# Substitutions in a nanobody designed against a DUF2442 protein

The starting design was a 120-residue nanobody (VHH) that took up no well-defined position on its target, a DUF2442 domain-containing protein from the PVC group. All structures and binding effects described here were computed, and none was measured.

Target sequence: MMHFVKKVEYVNEYKLRLTFENGKVKIFDMEDRLRTAKNMFLPLKDIEFFKKVKCEEGTIVWPNGVDLCPDVLYKCSKDIPKEKKSKTIRKKATAKKPIHKRIPH

Starting nanobody: DVQLVESGGGLVQPGGSLRLSCAASGDISSLWRMGWYRQAPGKQRELVATITFIGRTNYADSVKGRFTISRDNAKNTVYLQMNSLRPEDTAVYYCNAGDAFLLPPDDGYWGQGTLVTVSS

Backbone model:
């Protein structure tokens, strides 16, 4: 089943935020994949070219015509971990070690 | 595995037409992009046209307006309609298919090629 992309946003480095038509939002990281890039993928190593990505017809595409399969984008992207509800932050535990400590005067 | 079988090549006069077909079989569930490349004697293989599963096309400048790529997803078959053929279109035409994200040196699957000769 194809999971089509509805929106793409540049985040940083080689990371893209993808919004899918089913409402899921995921981060797609291309850094490792671009390390061995060849042919039409080579220009994507240039970050200014990488940033020119657009969402078209259910996927993402770069100005040279390179695109990616929507299902690969869906399966290989990670859910956004920090955009969920805030958690209670554990307070820094101050260990009370010195129950054996005697304070002289 | 994916197997690609081209057909439709042959000898045709300048100005004529040919229709190439490429049928895919095997484990084809992830074939996003299919297309045609060609290689003339003594030259490097060059892109002719590609089409995605949803029908987005891309053409080399040298064939725009003369060639049309299409795809029948139910038959897992891609077609190249070649009109107004010229002698410089003479080449072995190769079908290519694969996931758009094939980043190791293996750029997907290739057929064995079908020869197109445009000559008087």
């Amino acid at each position: 089943m194809m999971h089509f992309v509805k929106k793409v946003e540049y985040v940083n480095e080689y990371k893209l935020r993808l919004t899918f038509e089913n409402g899921k939002v995921k981060i797609f990281d291309m850094e490792d994949r671009l390390r061995t890039a060849k042919n039409m993928f080579l220009p994507l190593k240039d970050i200014e070219f990488f940033k020119k990505v657009k969402c078209e017809e259910g996927t993402i595409v770069w100005p040279n015509g390179v695109d990616l399969c929507p299902d690969v984008l869906y399966k290989c992207s990670k859910d956004i971990p920090k955009e969920k509800k805030s958690k209670t932050i554990r307070k820094k535990a101050t260990a009370k070690k010195p129950i054996h400590k005697r304070i002289p005067h | 595995d994916v197997q690609l079988v081209e057909s439709g090549g042959g000898l045709v006069q300048p100005g004529g037409s040919l229709r190439l077909s490429c049928a895919a079989s095997g484990d084809i569930s992830s074939l996003w992009r299919m297309g045609w490349y060609r290689q003339a004697p003594g030259k490097q293989r060059e892109l002719v046209a590609t089409i995605t599963f949803i029908g987005r096309t891309n053409y080399a400048d040298s064939v725009k307006g003369r060639f049309t790529i299409s795809r029948d997803n139910a038959k897992n078959t891609v077609y190249l309609q070649m009109n107004s053929l010229r002698p410089e279109d003479t080449a072995v035409y190769y079908c290519n298919a694969g996931d758009a994200f094939l980043l190791p040196p293996d750029d997907g699957y290739w057929g064995q090629g079908t020869l197109v000769t445009v000559s008087s």

Residues are numbered sequentially along each chain, not by an antibody scheme. All substitutions were in the binder.

## p.Asp99Phe

Asp99, in CDR3, had no assignable partner. The mutant's predicted binding was on par with that of the working design, which was retained. Exchanging a carboxylate for an aromatic ring left the placement unresolved.

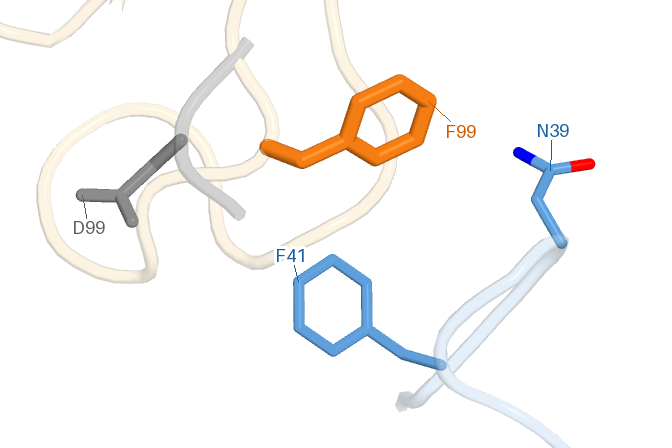
p.Asp99Phe near target Asn39 and Phe41, with the old binder overlaid on the new pose (old side chain gray, new orange, target residues blue). These views use one predicted model apiece and draw its polar contacts as dashes; the text follows the consensus of the predictions, so the two can differ.

## p.Trp32Val/p.Ile54Asn

Neither Trp32 in CDR1 nor Ile54 in CDR2 had reliable contacts. Per the model, replacing both probably lowered affinity, and the pair was dropped. Each substitution removed nonpolar surface, but their effects could not be separated.

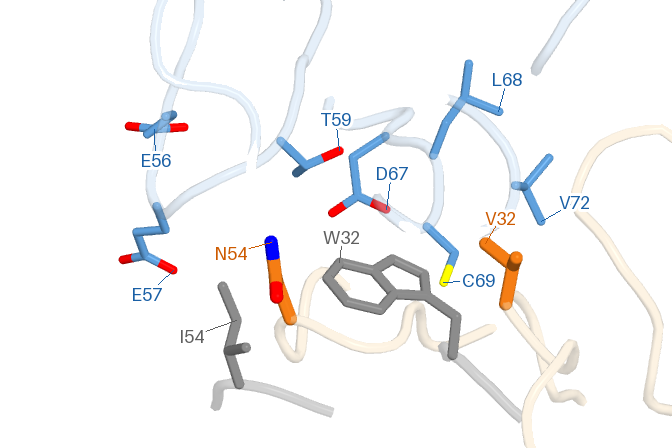
p.Trp32Val/p.Ile54Asn with target Glu56, Glu57, Thr59, Asp67, Leu68, Cys69 and Val72.

## p.Leu103Ile

CDR3 Leu103, whose partners were undetermined, became its β-branched isomer. The mutant was expected to be about as able to bind as the working design and was not kept. Its orientation on the target remained uncertain.

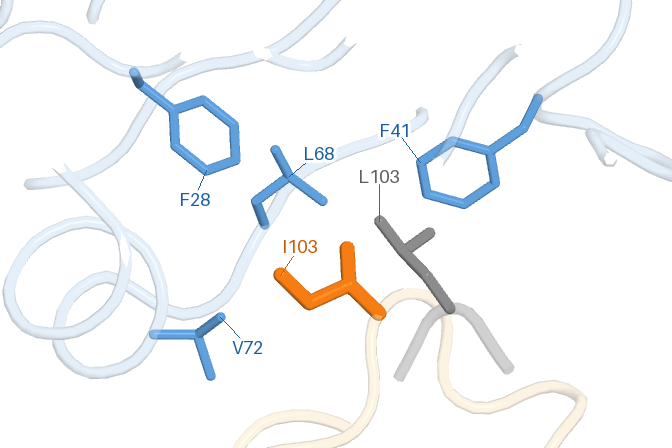
p.Leu103Ile near target Phe28, Phe41, Leu68 and Val72, with the old binder overlaid on the new pose.

## p.Arg33Ser

Binder Arg33, in CDR1, likewise lacked defined contacts. In the prediction, the serine mutant looked like a step backward and was discarded. Lost charge or reach may have mattered, although no dependable structure showed how.

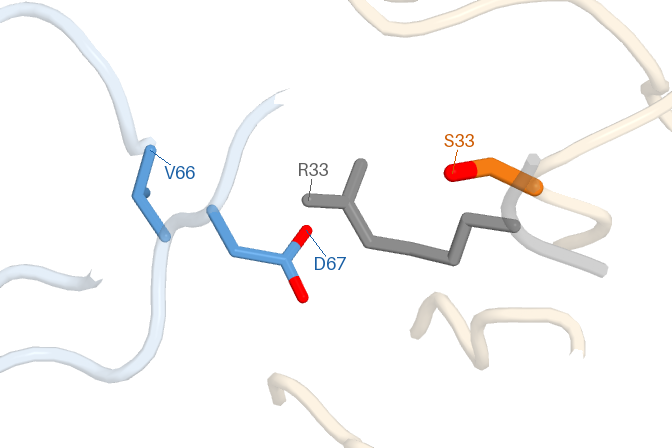
p.Arg33Ser with target Val66 and Asp67.

## p.Trp32Val/p.Ala100Phe

This pair removed an aromatic side chain from CDR1 and added one to CDR3, at positions without established partners. Its computed effect was to reduce binding, and it was set aside. Both weakened double mutants shared p.Trp32Val, which suggested a role for the tryptophan without isolating it.

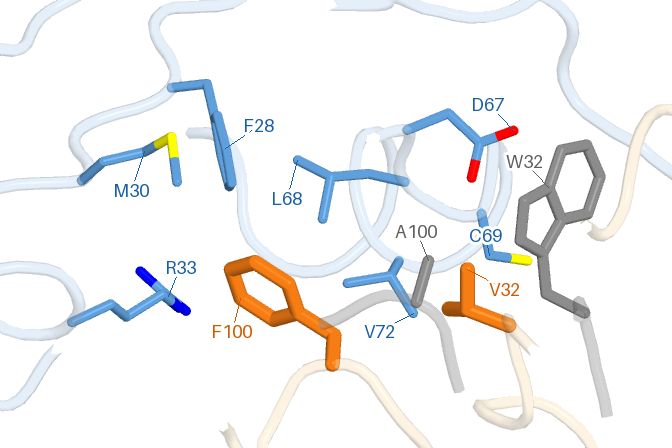
p.Trp32Val/p.Ala100Phe with target Phe28, Met30, Arg33, Asp67, Leu68, Cys69 and Val72.

## p.Arg56Lys

Arg56, in CDR2, had no contacts that could be trusted. The predicted binding outlook with lysine was likely neutral, and arginine stayed. The positive charge was preserved, and the complex was still poorly defined.

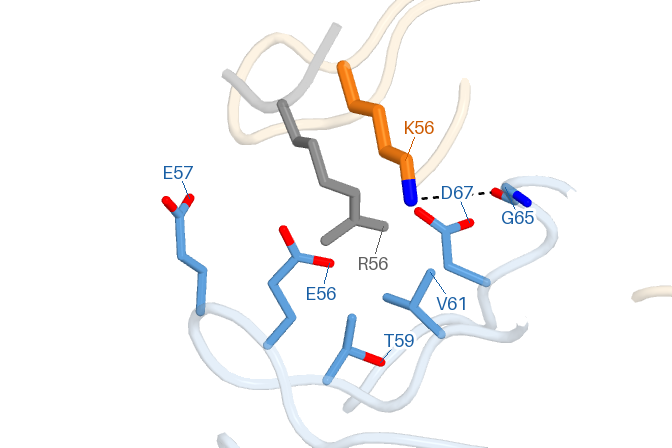
p.Arg56Lys with target Glu56, Glu57, Thr59, Val61, Gly65 and Asp67.

## p.Phe101Tyr

This substitution added a hydroxyl to CDR3 Phe101, whose surroundings were unresolved. The mutant's predicted binding was stronger than that of the working design, which it replaced.

The nanobody now adopted a well-defined position, with Tyr101 resting against target Val72 and Cys76. Tyrosine keeps a ring suited to these nonpolar side chains, and its polar tip may better tolerate partial exposure to water. The contacts did not explain the hydroxyl's contribution.

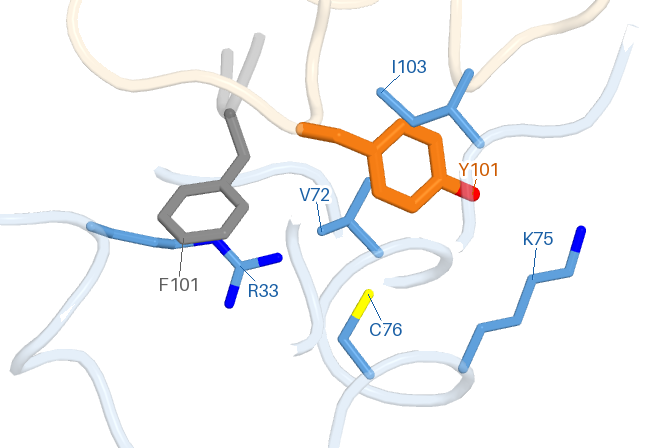
p.Phe101Tyr near target Arg33, Val72, Lys75, Cys76 and Ile103, with the old binder overlaid on the new pose.

## p.Asn58Tyr/p.Pro104Asn

CDR2 Asn58 lay against target Met40, and CDR3 Pro104 against target Lys38. Per the model, the two substitutions together probably raised affinity, and both were carried forward.

Tyr58 still touched Met40, while Asn104 kept the Lys38 contact and added a hydrogen bond to the backbone of target Thr36. Binder Arg33 and Thr50 also came to touch Met40, and framework Leu47 reached target Asn39. An aromatic ring is a good partner for methionine, and an amide can donate hydrogen bonds where proline cannot, so either substitution or both could have contributed.

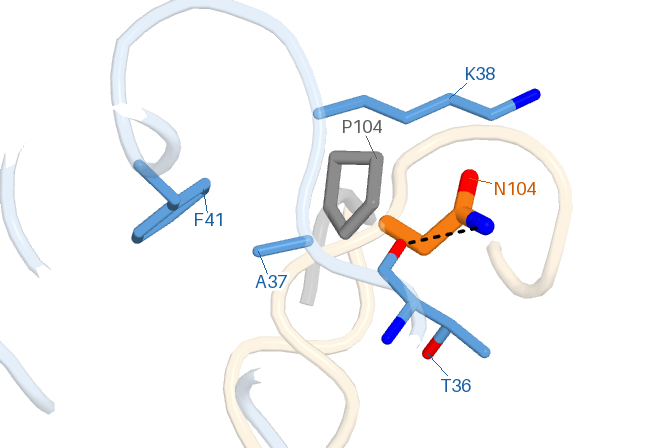
The p.Pro104Asn substitution with target Thr36, Ala37, Lys38 and Phe41.

## p.Thr50Ile/p.Leu103Phe

CDR2 Thr50 touched target Met40. Binder Leu103 nestled among target Met30, Arg33, Leu34, Ala37 and Phe41 and shared a main-chain hydrogen bond with Lys38. The mutant was expected to be far less able to bind and was rejected.

It could no longer be placed reliably. Phenylalanine may have overfilled the largely helical pocket around Leu103, but the isoleucine at position 50 could also have been responsible.

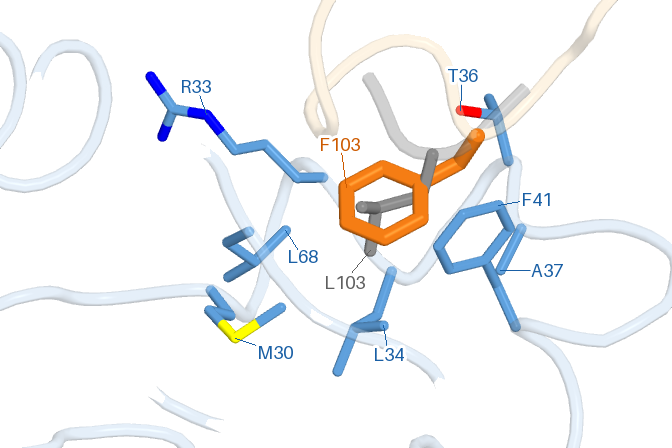
The p.Leu103Phe substitution with target Met30, Arg33, Leu34, Thr36, Ala37, Phe41 and Leu68.

## p.Arg33Trp/p.Asn104Glu

Binder Arg33 formed a salt bridge with target Asp67, hydrogen-bonded to its backbone and leaned on Met40 and Phe41. Binder Asn104 engaged target Thr36 and Lys38. In the prediction, this mutant looked like a large step backward, and it was not kept.

The defined binding mode disappeared. Tryptophan cannot supply an ion pair to Asp67, a plausible cause given the earlier serine result, although the longer, charged glutamate at position 104 may have shared the responsibility.

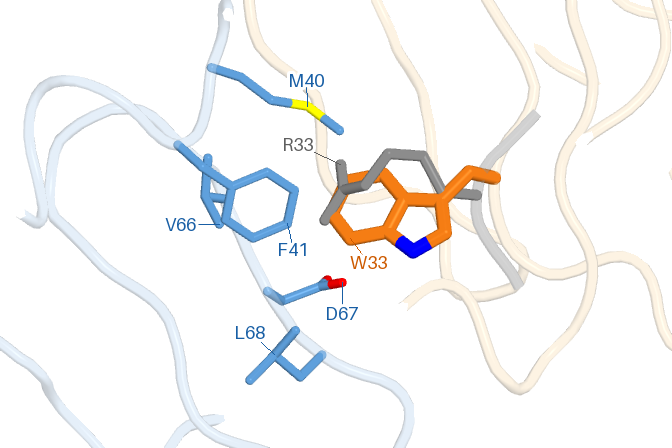
The p.Arg33Trp substitution with target Met40, Phe41, Val66, Asp67 and Leu68.

## p.Asp106Ser

CDR3 Asp106 formed a salt bridge with target Lys38. The computed effect of serine was to leave binding essentially as it was, and aspartate was retained. Ser106 made no persistent contact. The bridge therefore seemed to contribute little, as is common when an ion pair competes with water.

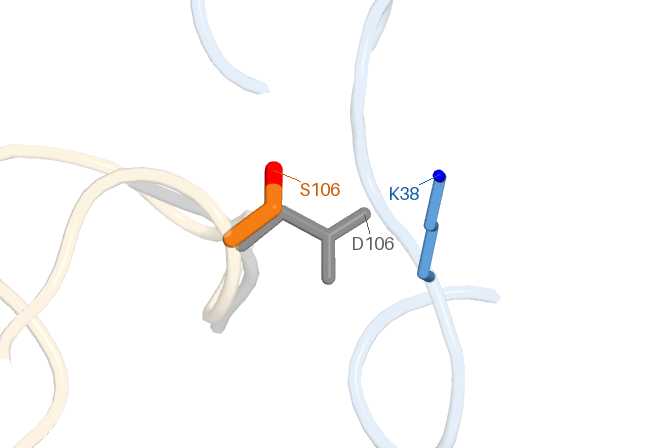
p.Asp106Ser with target Lys38.

## p.Arg56Ala

Binder Arg56 formed salt bridges with target Glu56, Glu57 and Asp67 and lay against Val61. The predicted binding outlook with alanine was strongly negative, and the mutant was discarded.

Ala56 only grazed target Gly65 and Asp67. This acidic patch probably needed a long, positively charged partner. That reading fitted the neutral result with lysine, although lysine was tried before the complex was well defined.

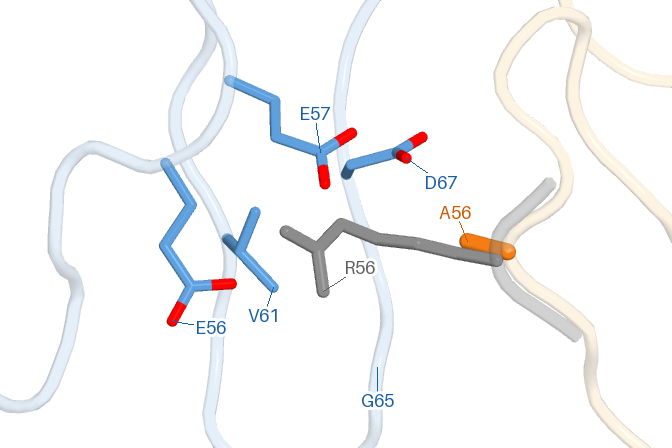
p.Arg56Ala with target Glu56, Glu57, Val61, Gly65 and Asp67.

## p.Trp32Ile

Binder Trp32 covered target Asp67, Leu68, Cys69 and Pro70 and hydrogen-bonded to Asp67. The mutant's predicted binding was far weaker than that of the working design, which stood.

No dependable arrangement of the complex remained. Isoleucine is hydrophobic but has neither the broad face of an indole nor its NH donor, and either may have been needed here. Valine, present in two earlier weakened mutants, lacks the same features.

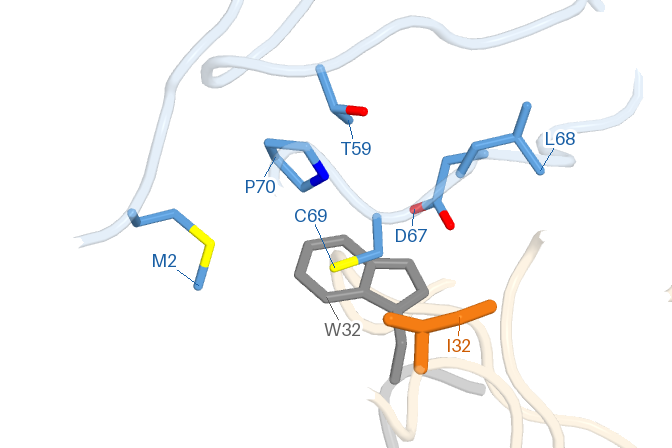
p.Trp32Ile with target Met2, Thr59, Asp67, Leu68, Cys69 and Pro70.

## p.Tyr101Asp

Binder Tyr101 rested on target Val72 and Cys76, and its backbone hydrogen-bonded to target Arg33. Per the model, aspartate probably lowered affinity, and it was not adopted.

Asp101 made only glancing contact with those three residues, and target Met2 touched binder Trp32 in place of Ile28. A short carboxylate presumably suited the nonpolar patch poorly, despite the nearby arginine.

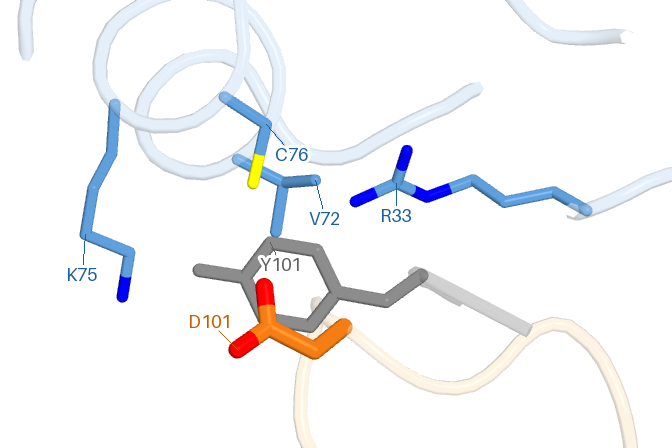
p.Tyr101Asp with target Arg33, Val72, Lys75 and Cys76.

## p.Tyr101Leu

The same tyrosine, in contact with target Arg33, Val72 and Cys76, was changed to leucine. The mutant was expected to be less able to bind, so tyrosine remained.

Leu101 merely brushed target Arg33. Elsewhere, binder Trp32 and Phe53 replaced Ile28 against target Met2, and binder Arg56 reached target Gly65. Since phenylalanine, aspartate and leucine all fared worse than tyrosine, the site appeared to favor ring and hydroxyl together over hydrophobicity alone.

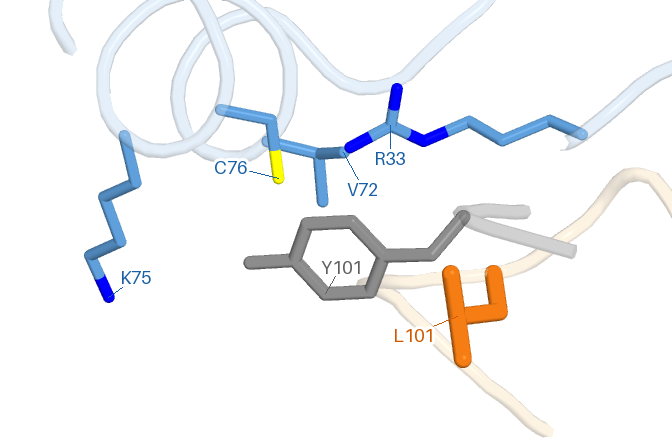
p.Tyr101Leu with target Arg33, Val72, Lys75 and Cys76.

## p.Thr52Ser

CDR2 Thr52 pressed against target Asp67 and hydrogen-bonded to it. In the prediction, the serine mutant looked like an improvement, and it became the working design.

Ser52 kept the hydrogen bond without the packing, and binder Ile54 now touched Asp67. Binder Arg33 moved its hydrogen bond from the backbone of Asp67 to that of target Gly65 and left target Phe41, while binder Arg56 lost its salt bridge to Asp67. Removing a methyl group may have eased crowding around the aspartate, but these mixed changes gave no clear explanation.

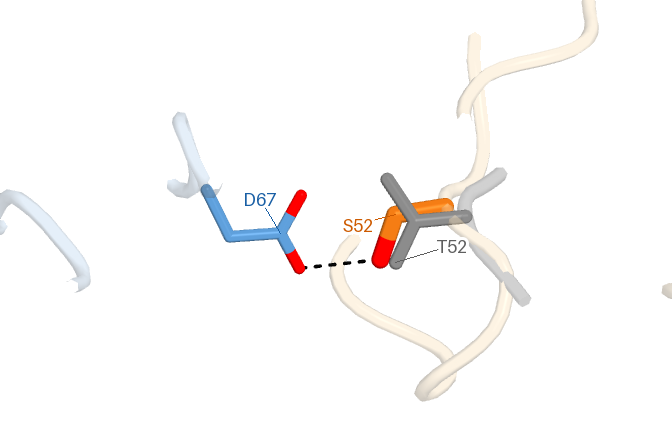
p.Thr52Ser with target Asp67.

## p.Arg33Ile

Binder Arg33 now touched target Met40, hydrogen-bonded to the Gly65 backbone and formed a salt bridge with Asp67. The computed effect of isoleucine was to reduce binding sharply, and arginine was kept.

Ile33 lay against target Met40 and Phe41 but made neither polar interaction. Serine, tryptophan (within a pair) and isoleucine had all accompanied weaker predicted binding, suggesting that nonpolar contact could not stand in for the charged guanidinium group.

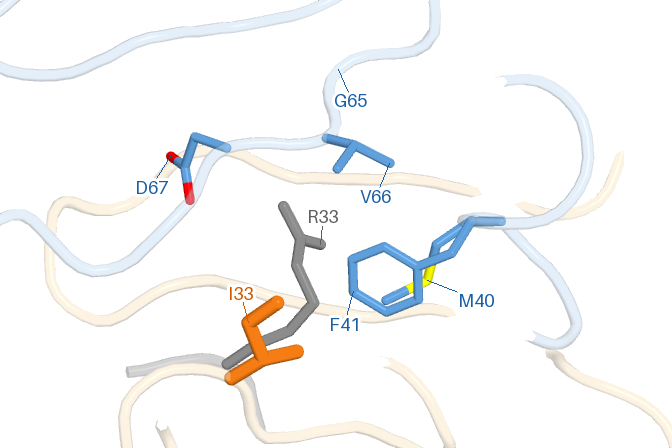
p.Arg33Ile with target Met40, Phe41, Gly65, Val66 and Asp67.

## The p.Thr52Ser/p.Asn58Tyr/p.Phe101Tyr/p.Pro104Asn design

The best design overall carried these four substitutions. It was predicted to bind far better than the starting nanobody, through a confidently modelled interface.

Final nanobody: DVQLVESGGGLVQPGGSLRLSCAASGDISSLWRMGWYRQAPGKQRELVATISFIGRTYYADSVKGRFTISRDNAKNTVYLQMNSLRPEDTAVYYCNAGDAYLLNPDDGYWGQGTLVTVSS

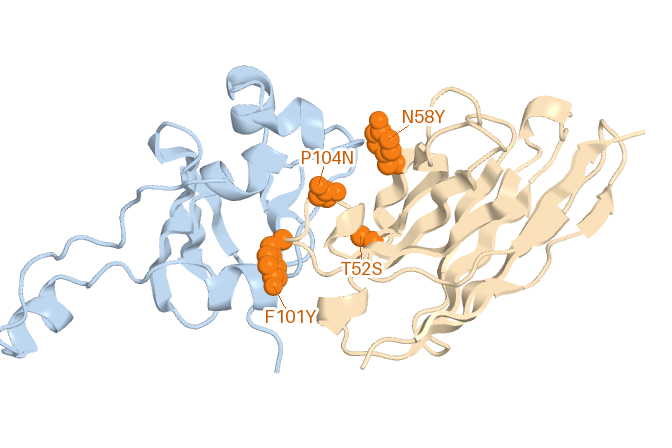
The whole final complex, with the target pale blue, the binder pale orange and the side chains that differ from the start as orange spheres.

The predictions favored a binder organized around target Asp67. Binder position 32 called for tryptophan, which hydrogen-bonded to that residue and covered the stretch to Pro70. Position 33 called for arginine to pair with it, and position 52 for a small hydroxyl side chain, serine rather than threonine. A long cation at position 56 complemented target Glu56 and Glu57.

Around this core, the predictions favored binder Tyr101 against target Val72, and Tyr58 and Asn104, supported only as a pair, against target Met40 and Thr36/Lys38, respectively. Binder Leu103 filled the pocket at target Leu34, Ala37 and Phe41, whereas the salt bridge from binder Asp106 appeared dispensable. The changes to avoid, on these predictions, were removing the charge at binder position 33 or 56, replacing Trp32 or Tyr101 with smaller nonaromatic residues, and enlarging positions 50 and 103 together.